Side-chain edits to a nanobody against flagellar FliJ

The helical site on the flagellar protein FliJ posed a mixed chemical problem. Its tyrosine, phenylalanine and leucine side chains lay among arginines, glutamines and acidic residues, so a binder had to cover a nonpolar patch while accommodating the polar groups around it.

The target sequence was: MSRRREKRMQPVRQVAEQRERAAVQRLGEAQRELERQRARLAELRAYREQYTASFARSGSGGLSAGRMQDYRAFLERLNAAIRQQETLIERCSSDREQSRRQWVDARSHQQAVDKLLARYHREAQQRQARREQQQLDEHAGRTAGHARGHKEPVA

The starting nanobody was: EVQLAESGGGLVEPGGSLRLSCAASGRHSGPAGLGWGRQAPGKQRELVATIDFDGITFYVDSVKGRFTISRDNAKNTVYLQMNSLKPEDTAVYYCNALSFRSRNGAYISWGQGTQVTVSS

Predicted structure:
């Protein structure tokens, strides 16, 4: 009984392992995407900081109204892009957390299947040991009056 | 995505000059800003000069008056003319491109870098 259950659980174990590996891959992809988007935000912020600092140091008091408006327009576009990047990072962080939870669930399921297989294996070993002892006892009883016949274990 | 190809680095004596160039290729609209950064050994990369597509330029104080950034919009190429070079200008110089995407996104691309060494 337990040996048959152990054999029937092997495909379930294989699926659980495949699901856990797929979940690890998705988590890794989500983590790399989050780190990539964080790196982009850091670069945009550094660009803005240096751009505004350079403008202030260039003696901006001598600049034309047209040049000041062009500066403001460019900075508005950059600020809008930074805000969009911040929102994207929030979504990427949520996606990574969801992938992490899915991985934890898949690992927990795989561990439960492994524990069940270990229990079935132990039960099959115990049953086999009892069967072998019973056969030895039967042989000892028959050997008291007869020549020994060969007997093969049944799985 | 914008691809950047740099050239013009080398070894020069103090007071000398070099001209760096960087060809930008990529999307139809081209980058919103082009520029140069540099990284000296053991230091963080810093922006040196930028030029936006309207031709507005900015320079860090340490190079102002000595370096001139320009662009050729027809070739999508940015140049950095470096005059009166000093040993403290020794660094790897990187071309960069700021691009705005259609969904109000942005990113900065960097080139591979070209070594500039100012040594007597």
């Amino acid at each position: 009984m337990s040996r048959r259950r152990e054999k029937r659980m092997q495909p379930v174990r294989q699926v659980a392992e495949q699901r856990e590996r797929a979940a690890v891959q998705r988590l890794g992809e989500a983590q790399r995407e989050l780190e990539r988007q964080r790196a982009r935000l850091a670069e945009l912020r550094a660009y803005r900081e240096q751009y505004t600092a350079s403008f202030a140091r260039s003696g901006s008091g001598g600049l034309s109204a047209g040049r000041m408006q062009d500066y403001r327009a460019f900075l508005e576009r950059l600020n809008a892009a930074i805000r969009q990047q911040e929102t994207l990072i929030e979504r990427c962080s949520s996606d990574r957390e969801q992938s992490r939870r899915q991985w934890v669930d898949a690992r927990s399921h795989q561990q439960a299947v492994d524990k069940l297989l270990a229990r079935y294996h132990r039960e099959a070993q115990q049953r086999q040991a009892r069967r072998e002892q019973q056969q030895l006892d039967e042989h000892a009883g028959r050997t008291a009056g007869h020549a020994r016949g060969h007997k093969e274990p049944v799985a | 995505e914008v691809q950047l190809a740099e050239s013009g680095g080398g070894l020069v004596e103090p007071g000398g000059s070099l001209r760096l160039s960087c060809a930008a290729s990529g999307r139809h609209s081209g980058p919103a800003g082009l520029g140069w950064g540099r990284q000296a050994p053991g230091k963080q990369r810093e922006l040196v000069a930028t030029i936006d597509f309207d031709g507005i330029t900015f320079y860090v104080d340490s190079v102002k008056g000595r370096f001139t950034i320009s662009r050729d919009n027809a070739k999508n190429t940015v140049y950095l003319q470096m005059n009166s070079l000093k040993p403290e200008d020794t660094a790897v110089y990187y071309c960069n491109a700021l691009s705005f995407r259609s969904r109000n996104g942005a990113y900065i691309s960097w080139g591979q870098g070209t070594q500039v060494t100012v040594s007597s």

All structures and outcomes here came from computation, and none from an assay. Residues were numbered sequentially along each chain rather than by an antibody scheme. Every edit was made on the binder, always to the running best.

In trial 1, the Ala106 to Gly variant was predicted to bind about as well as the starting design. This CDR3 alanine had rested against target Leu44, whereas glycine, lacking the methyl group, only grazed that residue and its neighbours. Elsewhere, a salt bridge from binder Glu1 to target Arg40 replaced one from binder Arg45 to target Glu43. The edit was not kept.

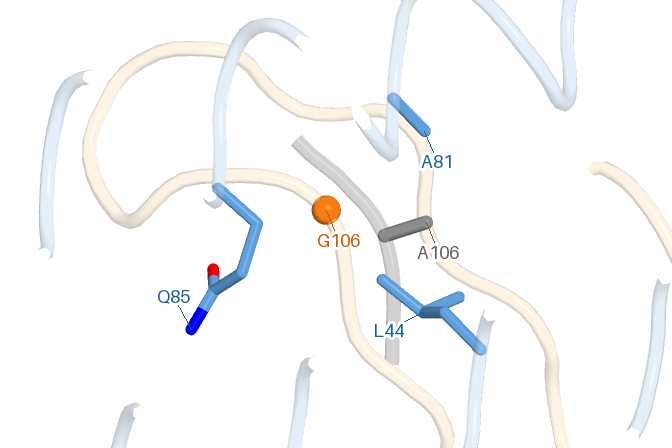
Ala106 to Gly is shown with target Leu44, Ala81 and Gln85, with the old side chain in gray, the new in orange and target residues in blue. Only one of the repeated predictions is pictured each time, with dashes for its possible hydrogen bonds; the text goes by what most predictions agree on, which may be fewer bonds.

Trial 2 changed Thr57 to Gln in CDR2, and predicted affinity roughly matched the running best. Threonine had only brushed target Arg67 and glutamine found no lasting partner, suggesting that little was at stake here. The starting design remained the running best.

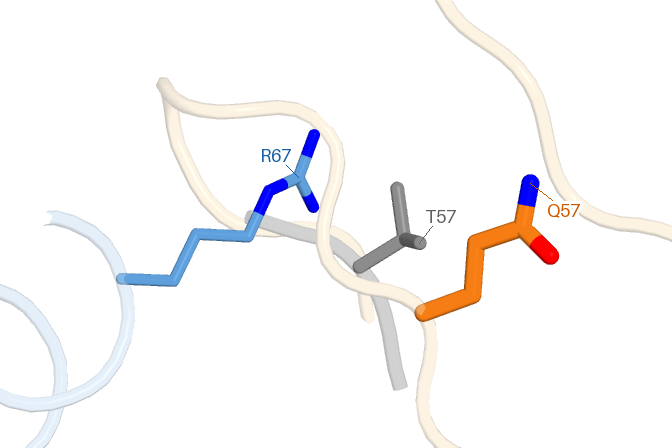
Thr57 to Gln is shown with target Arg67.

In trial 3, Phe100 to Leu in CDR3 gave an increase in computed binding. Phenylalanine had lain against target Phe74, Arg77, Leu78 and Ala81, and leucine retained Arg77 and Ala81. Binder Ala106 gained contact with target Ala81 and a backbone hydrogen bond to target Gln85, while binder Glu1 paired with target Arg40. The smaller side chain may have let the loop settle closer. This variant became the running best.

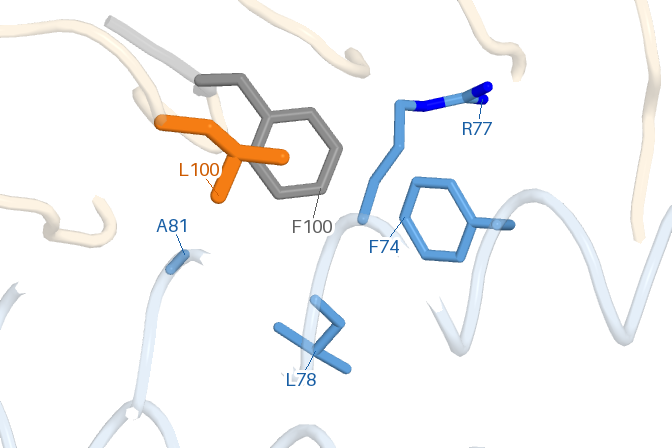
Phe100 to Leu is shown with target Phe74, Arg77, Leu78 and Ala81.

Trial 4 combined Phe58 to Ser, Asn96 to Gln, Leu100 to Asp and Tyr107 to Trp, and was predicted to be a large setback. The variant could not be placed reliably on the target. Removing the CDR2 ring that met target Tyr51 and Tyr71, or putting a charge beside target Ala81, might have been responsible. The edits were discarded.

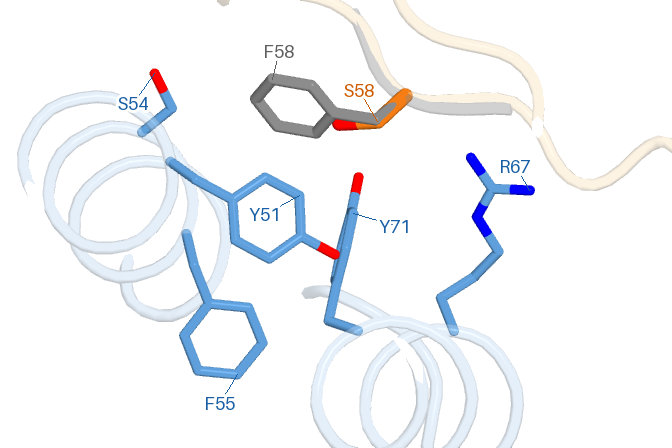
Phe58 to Ser is overlaid on the earlier design's pose, with target Tyr51, Ser54, Phe55 and Tyr71.

In trial 5, Thr57 to Gln, Leu98 to Met and Ala106 to Thr seemed to hurt predicted binding badly, and were dropped. No dependable binding mode emerged. Binder Leu98 had touched target Tyr47, Phe74 and Leu78, and binder Ala106 had sat against target Ala81, so a flexible methionine or branched threonine may have fitted poorly.

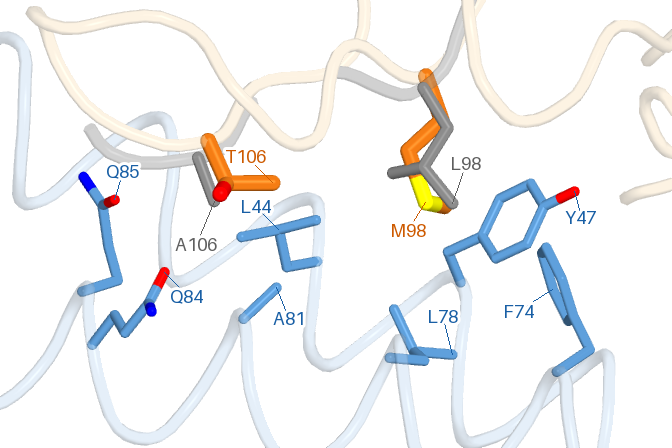
Ala106 to Thr and Leu98 to Met are shown with target Tyr47, Phe74, Leu78, Ala81 and Gln85.

As a result of Ala32 to Leu, Thr57 to Gln and Leu98 to Val in trial 6, predicted affinity increased. The shorter valine kept target Tyr47 but gave up Phe74 and Leu78. Binder Gln57 made a backbone hydrogen bond to target Arg67, while Leu32 in CDR1 had no steady partner. Binder Asp54 also gained a salt bridge to target Arg77. No edit could be credited alone, and all three were carried forward.

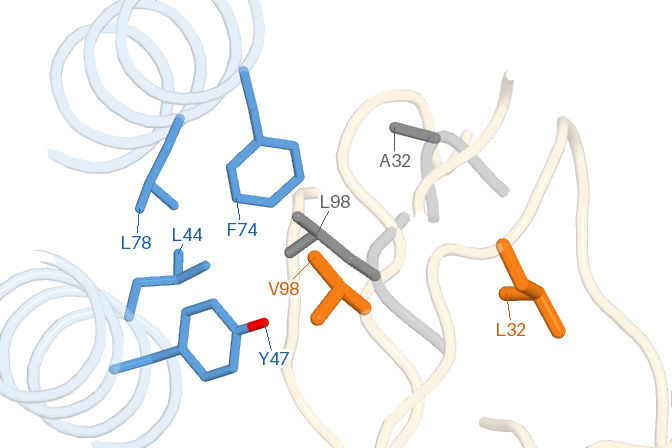
Leu98 to Val and Ala32 to Leu are shown with target Leu44, Tyr47, Phe74 and Leu78.

In trial 7, the Asp52 to Ser variant was expected to bind far less avidly than the running best. Both side chains met target Phe74 from CDR2, and other contacts showed gains as well as losses, so the contacts did not explain the drop. Aspartate was retained.

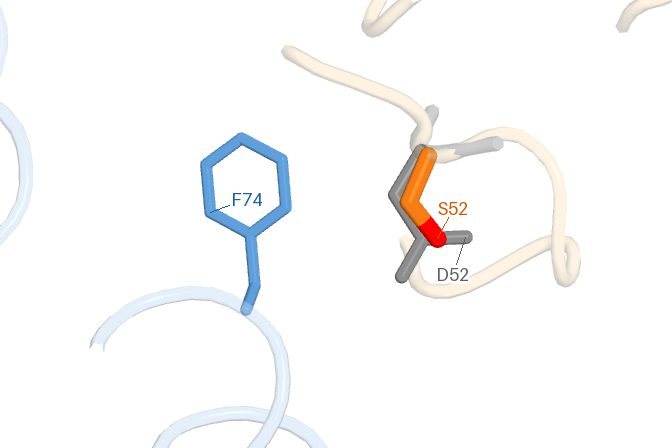
Asp52 to Ser is shown with target Phe74.

Trial 8 introduced Asp52 to Gln, Gln57 to Thr, Phe58 to Val and Asn104 to Gly, and modelled affinity rose. Binder Gln52 stayed against target Phe74, and its longer, neutral side chain hydrogen bonded to target Arg77. That bond may have helped offset losses, although it was not tested alone. Binder Val58 only skimmed target Tyr51 and Tyr71, and backbone hydrogen bonds disappeared from position 57 to target Arg67 and from position 104 to target Gln37 and Arg40. All four edits entered the running best.

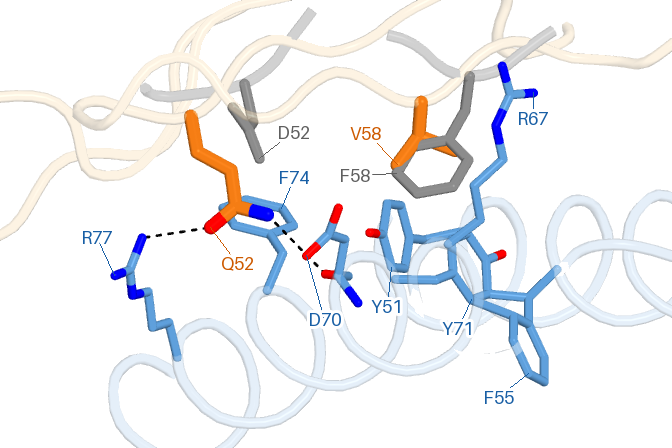
Phe58 to Val and Asp52 to Gln are shown with target Tyr51, Tyr71, Phe74 and Arg77.

For Val98 to Leu, Arg103 to Asp and Gly105 to Thr in trial 9, the computed change in binding was a large decrease. Leucine reached target Phe74 and threonine met target Gln84, but the binder shifted. Its Glu1 lost the salt bridge to target Arg40 and its Gln52 lost the bond to target Arg77, which perhaps outweighed the added packing. The edits were not kept.

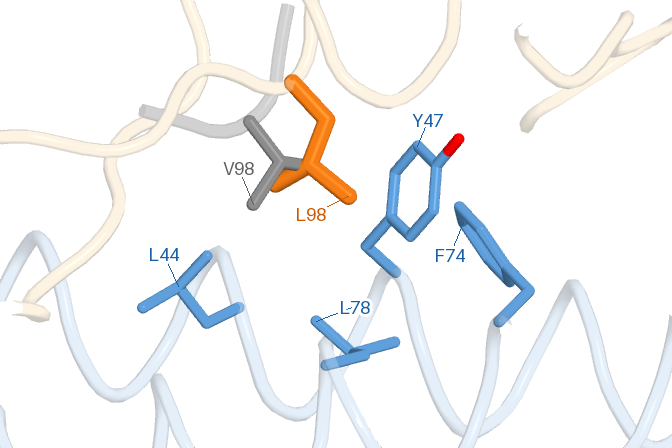
Val98 to Leu is shown with target Leu44, Tyr47, Phe74 and Leu78.

In trial 10, Leu32 to Ile, Val58 to Asn and Val98 to Leu were predicted to be a major setback, and were discarded. Isoleucine lay against target Arg77, as binder Leu32 by then did, and asparagine hydrogen bonded to target Tyr51. Binder residue 98 left target Tyr47 for Phe74 and Leu78, a possible cost, though the contacts offered no clear cause.

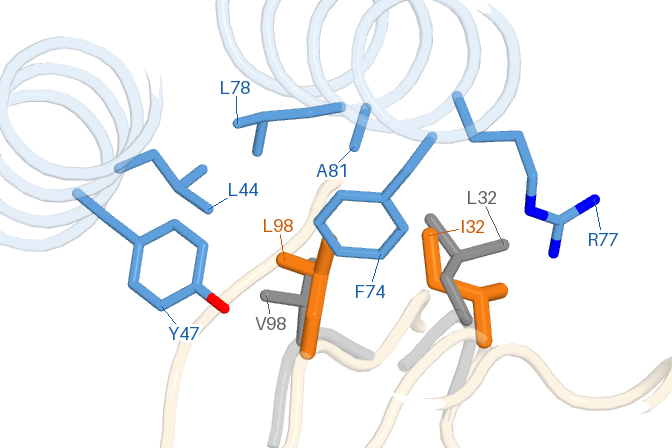
Val98 to Leu and Leu32 to Ile are shown with target Tyr47, Phe74, Arg77 and Leu78.

In trial 11, Leu32 to Asp, Gln52 to Trp, Val98 to Thr and Gly105 to Pro appeared to weaken modelled binding greatly. Aspartate paired with target Arg77, threonine hydrogen bonded to target Tyr47, and tryptophan met target Tyr47, Tyr51 and Phe74. However, the binder moved, and lost its Gln52 hydrogen bond and Glu1 salt bridge. The attractive new contacts apparently did not compensate, and the running best stood.

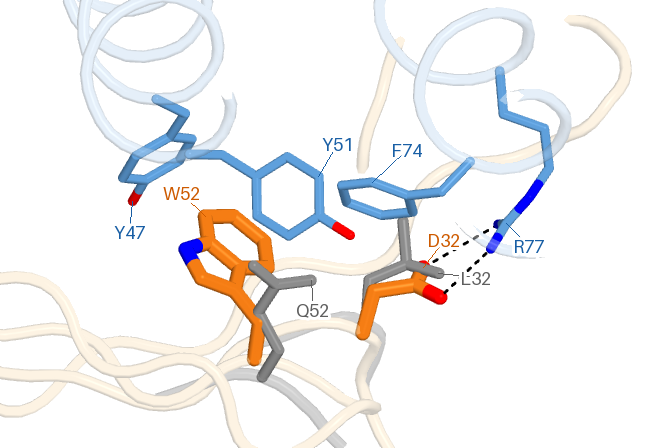
Gln52 to Trp and Leu32 to Asp are shown with target Tyr47, Tyr51, Phe74 and Arg77, with the old binder overlaid on the new pose.

Following Gln52 to Gly, Arg103 to Gln, Gly105 to Asp and Tyr107 to Leu in trial 12, predicted affinity fell steeply. The complex was too uncertain to interpret. The edits removed the glutamine that had engaged target Phe74 and Arg77 and the ring that had lain against target Arg40, either of which might have mattered. None was carried forward.

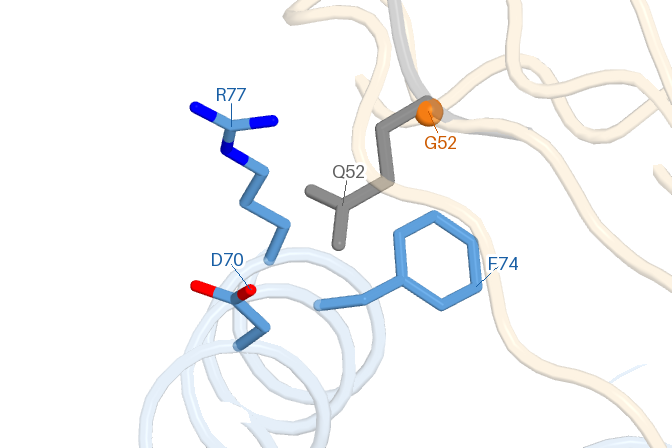
Gln52 to Gly is overlaid on the earlier design's pose, with target Asp70, Phe74 and Arg77.

In trial 13, the variant with Gln52 to Ser, Asn96 to Val, Arg101 to Thr and Arg103 to His was predicted to bind much less avidly, and was set aside. It removed a positive charge near target Arg40, yet had no well-defined placement. Serine at binder position 52 was a plausible cause, given trial 7.

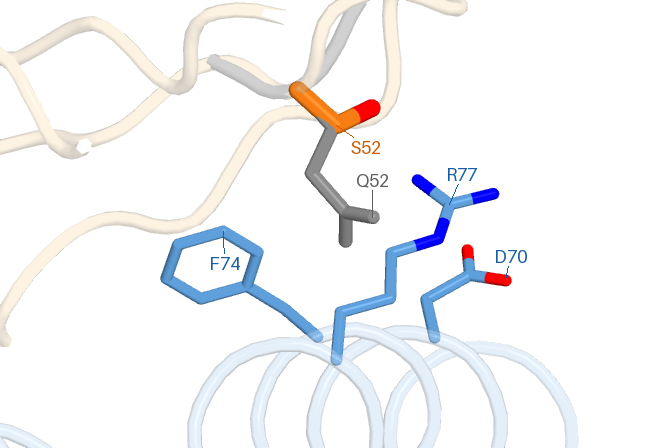
Gln52 to Ser is overlaid on the earlier design's pose, with target Asp70, Phe74 and Arg77.

Trial 14 repeated Ala106 to Gly, and computed affinity decreased sharply. Unlike in trial 1, the alanine had been seated against target Ala81 with a backbone hydrogen bond to target Gln85. Glycine lost that bond and kept only glancing contacts, suggesting that the methyl group or stiffer backbone mattered once the loop sat this way. Alanine was retained.

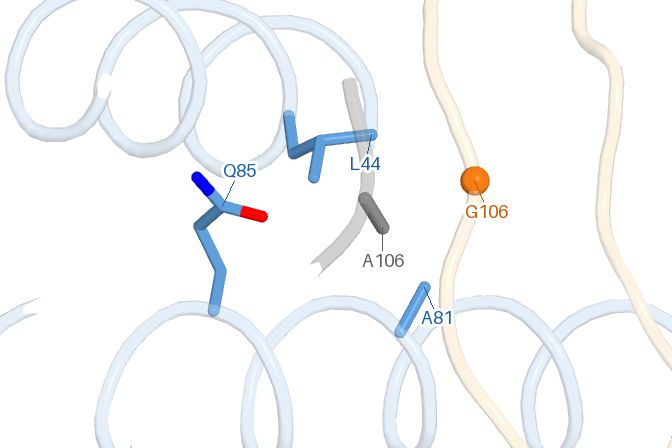
Ala106 to Gly is shown with target Leu44, Ala81 and Gln85.

For Gly33 to Ala, Val98 to Leu, Gly105 to Thr and Ile108 to Leu in trial 15, the predicted change in binding was a large decrease. Binder Ile108 had spanned target Glu43, Leu44 and Tyr47, whereas leucine kept only Glu43, possibly leaving nonpolar surface uncovered. Threonine gained a backbone hydrogen bond to target Gln84, but the binder shifted and its Gln52 no longer bonded to target Arg77. The edits were dropped.

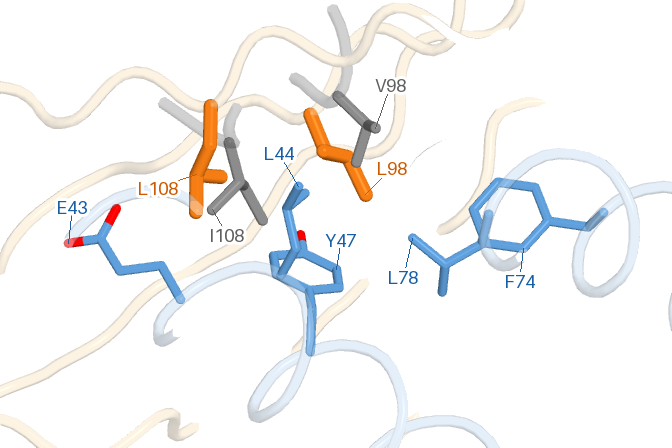
Val98 to Leu and Ile108 to Leu are shown with target Glu43, Leu44, Tyr47 and Phe74.

In trial 16, Gly33 to Phe, Asp54 to Glu, Gly105 to Thr and Ala106 to Tyr were predicted to be a severe setback, and were not kept. Phenylalanine reached target Tyr47 and Phe74, but the binder was displaced. Its residue 54 exchanged the salt bridge with target Arg77 for a probably repulsive position near target Asp70, and the bulky tyrosine lacked alanine's backbone bond to target Gln85.

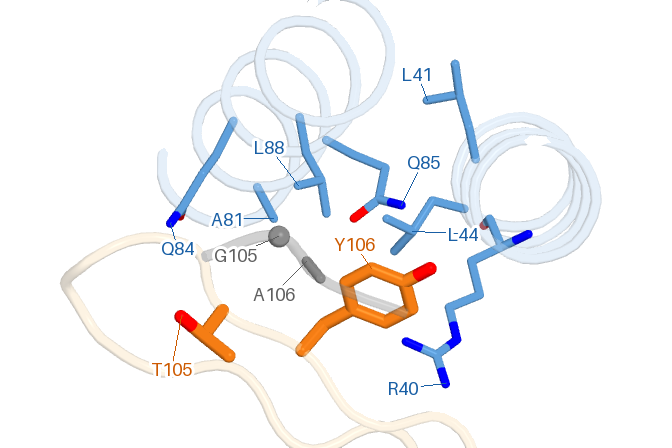
Ala106 to Tyr and Gly105 to Thr are shown with target Arg40, Leu44, Gln84 and Gln85.

The overall best design came from trial 8 and differed from the start by Ala32 to Leu, Asp52 to Gln, Phe58 to Val, Leu98 to Val, Phe100 to Leu and Asn104 to Gly. It was predicted to bind far better than the start, with moderate confidence in its interface.

Its sequence was: EVQLAESGGGLVEPGGSLRLSCAASGRHSGPLGLGWGRQAPGKQRELVATIQFDGITVYVDSVKGRFTISRDNAKNTVYLQMNSLKPEDTAVYYCNAVSLRSRGGAYISWGQGTQVTVSS

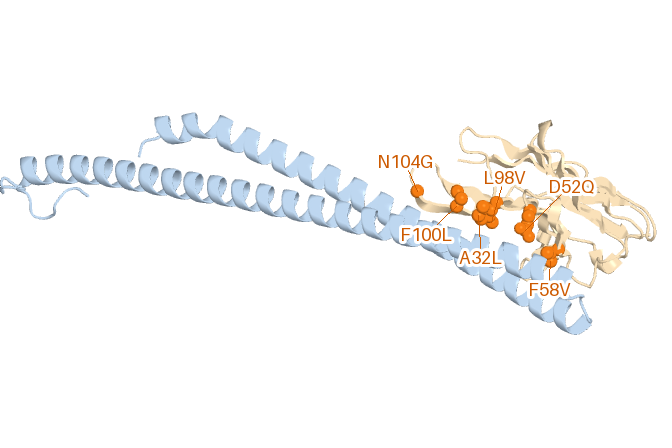
The final complex is shown with the target in pale blue, the binder in pale orange and side chains that differ from the start as orange spheres.

Overall, the predictions favored modest aliphatic side chains in CDR3: Val98 on target Tyr47, Leu100 on target Ala81, Ile108 across target Leu44 and Tyr47, and Ala106 with its backbone bond to target Gln85. Around target Arg77, they favored a nonpolar contact from binder Leu32, a hydrogen bond from Gln52 and a negative charge from Asp54. Binder Leu47 covered target Tyr47 and Tyr51, while binder Glu1 and Tyr107 engaged target Arg40.

Single edits supported leucine over phenylalanine at binder position 100, and argued against serine at 52 and against glycine at 106 once its backbone bond had formed. Restoring binder Leu98 or replacing Gly105 always accompanied large predicted losses, though only in combination with other edits. The predictions disfavored added bulk that gained contacts while moving the binder off its polar links to target Arg40 and Arg77.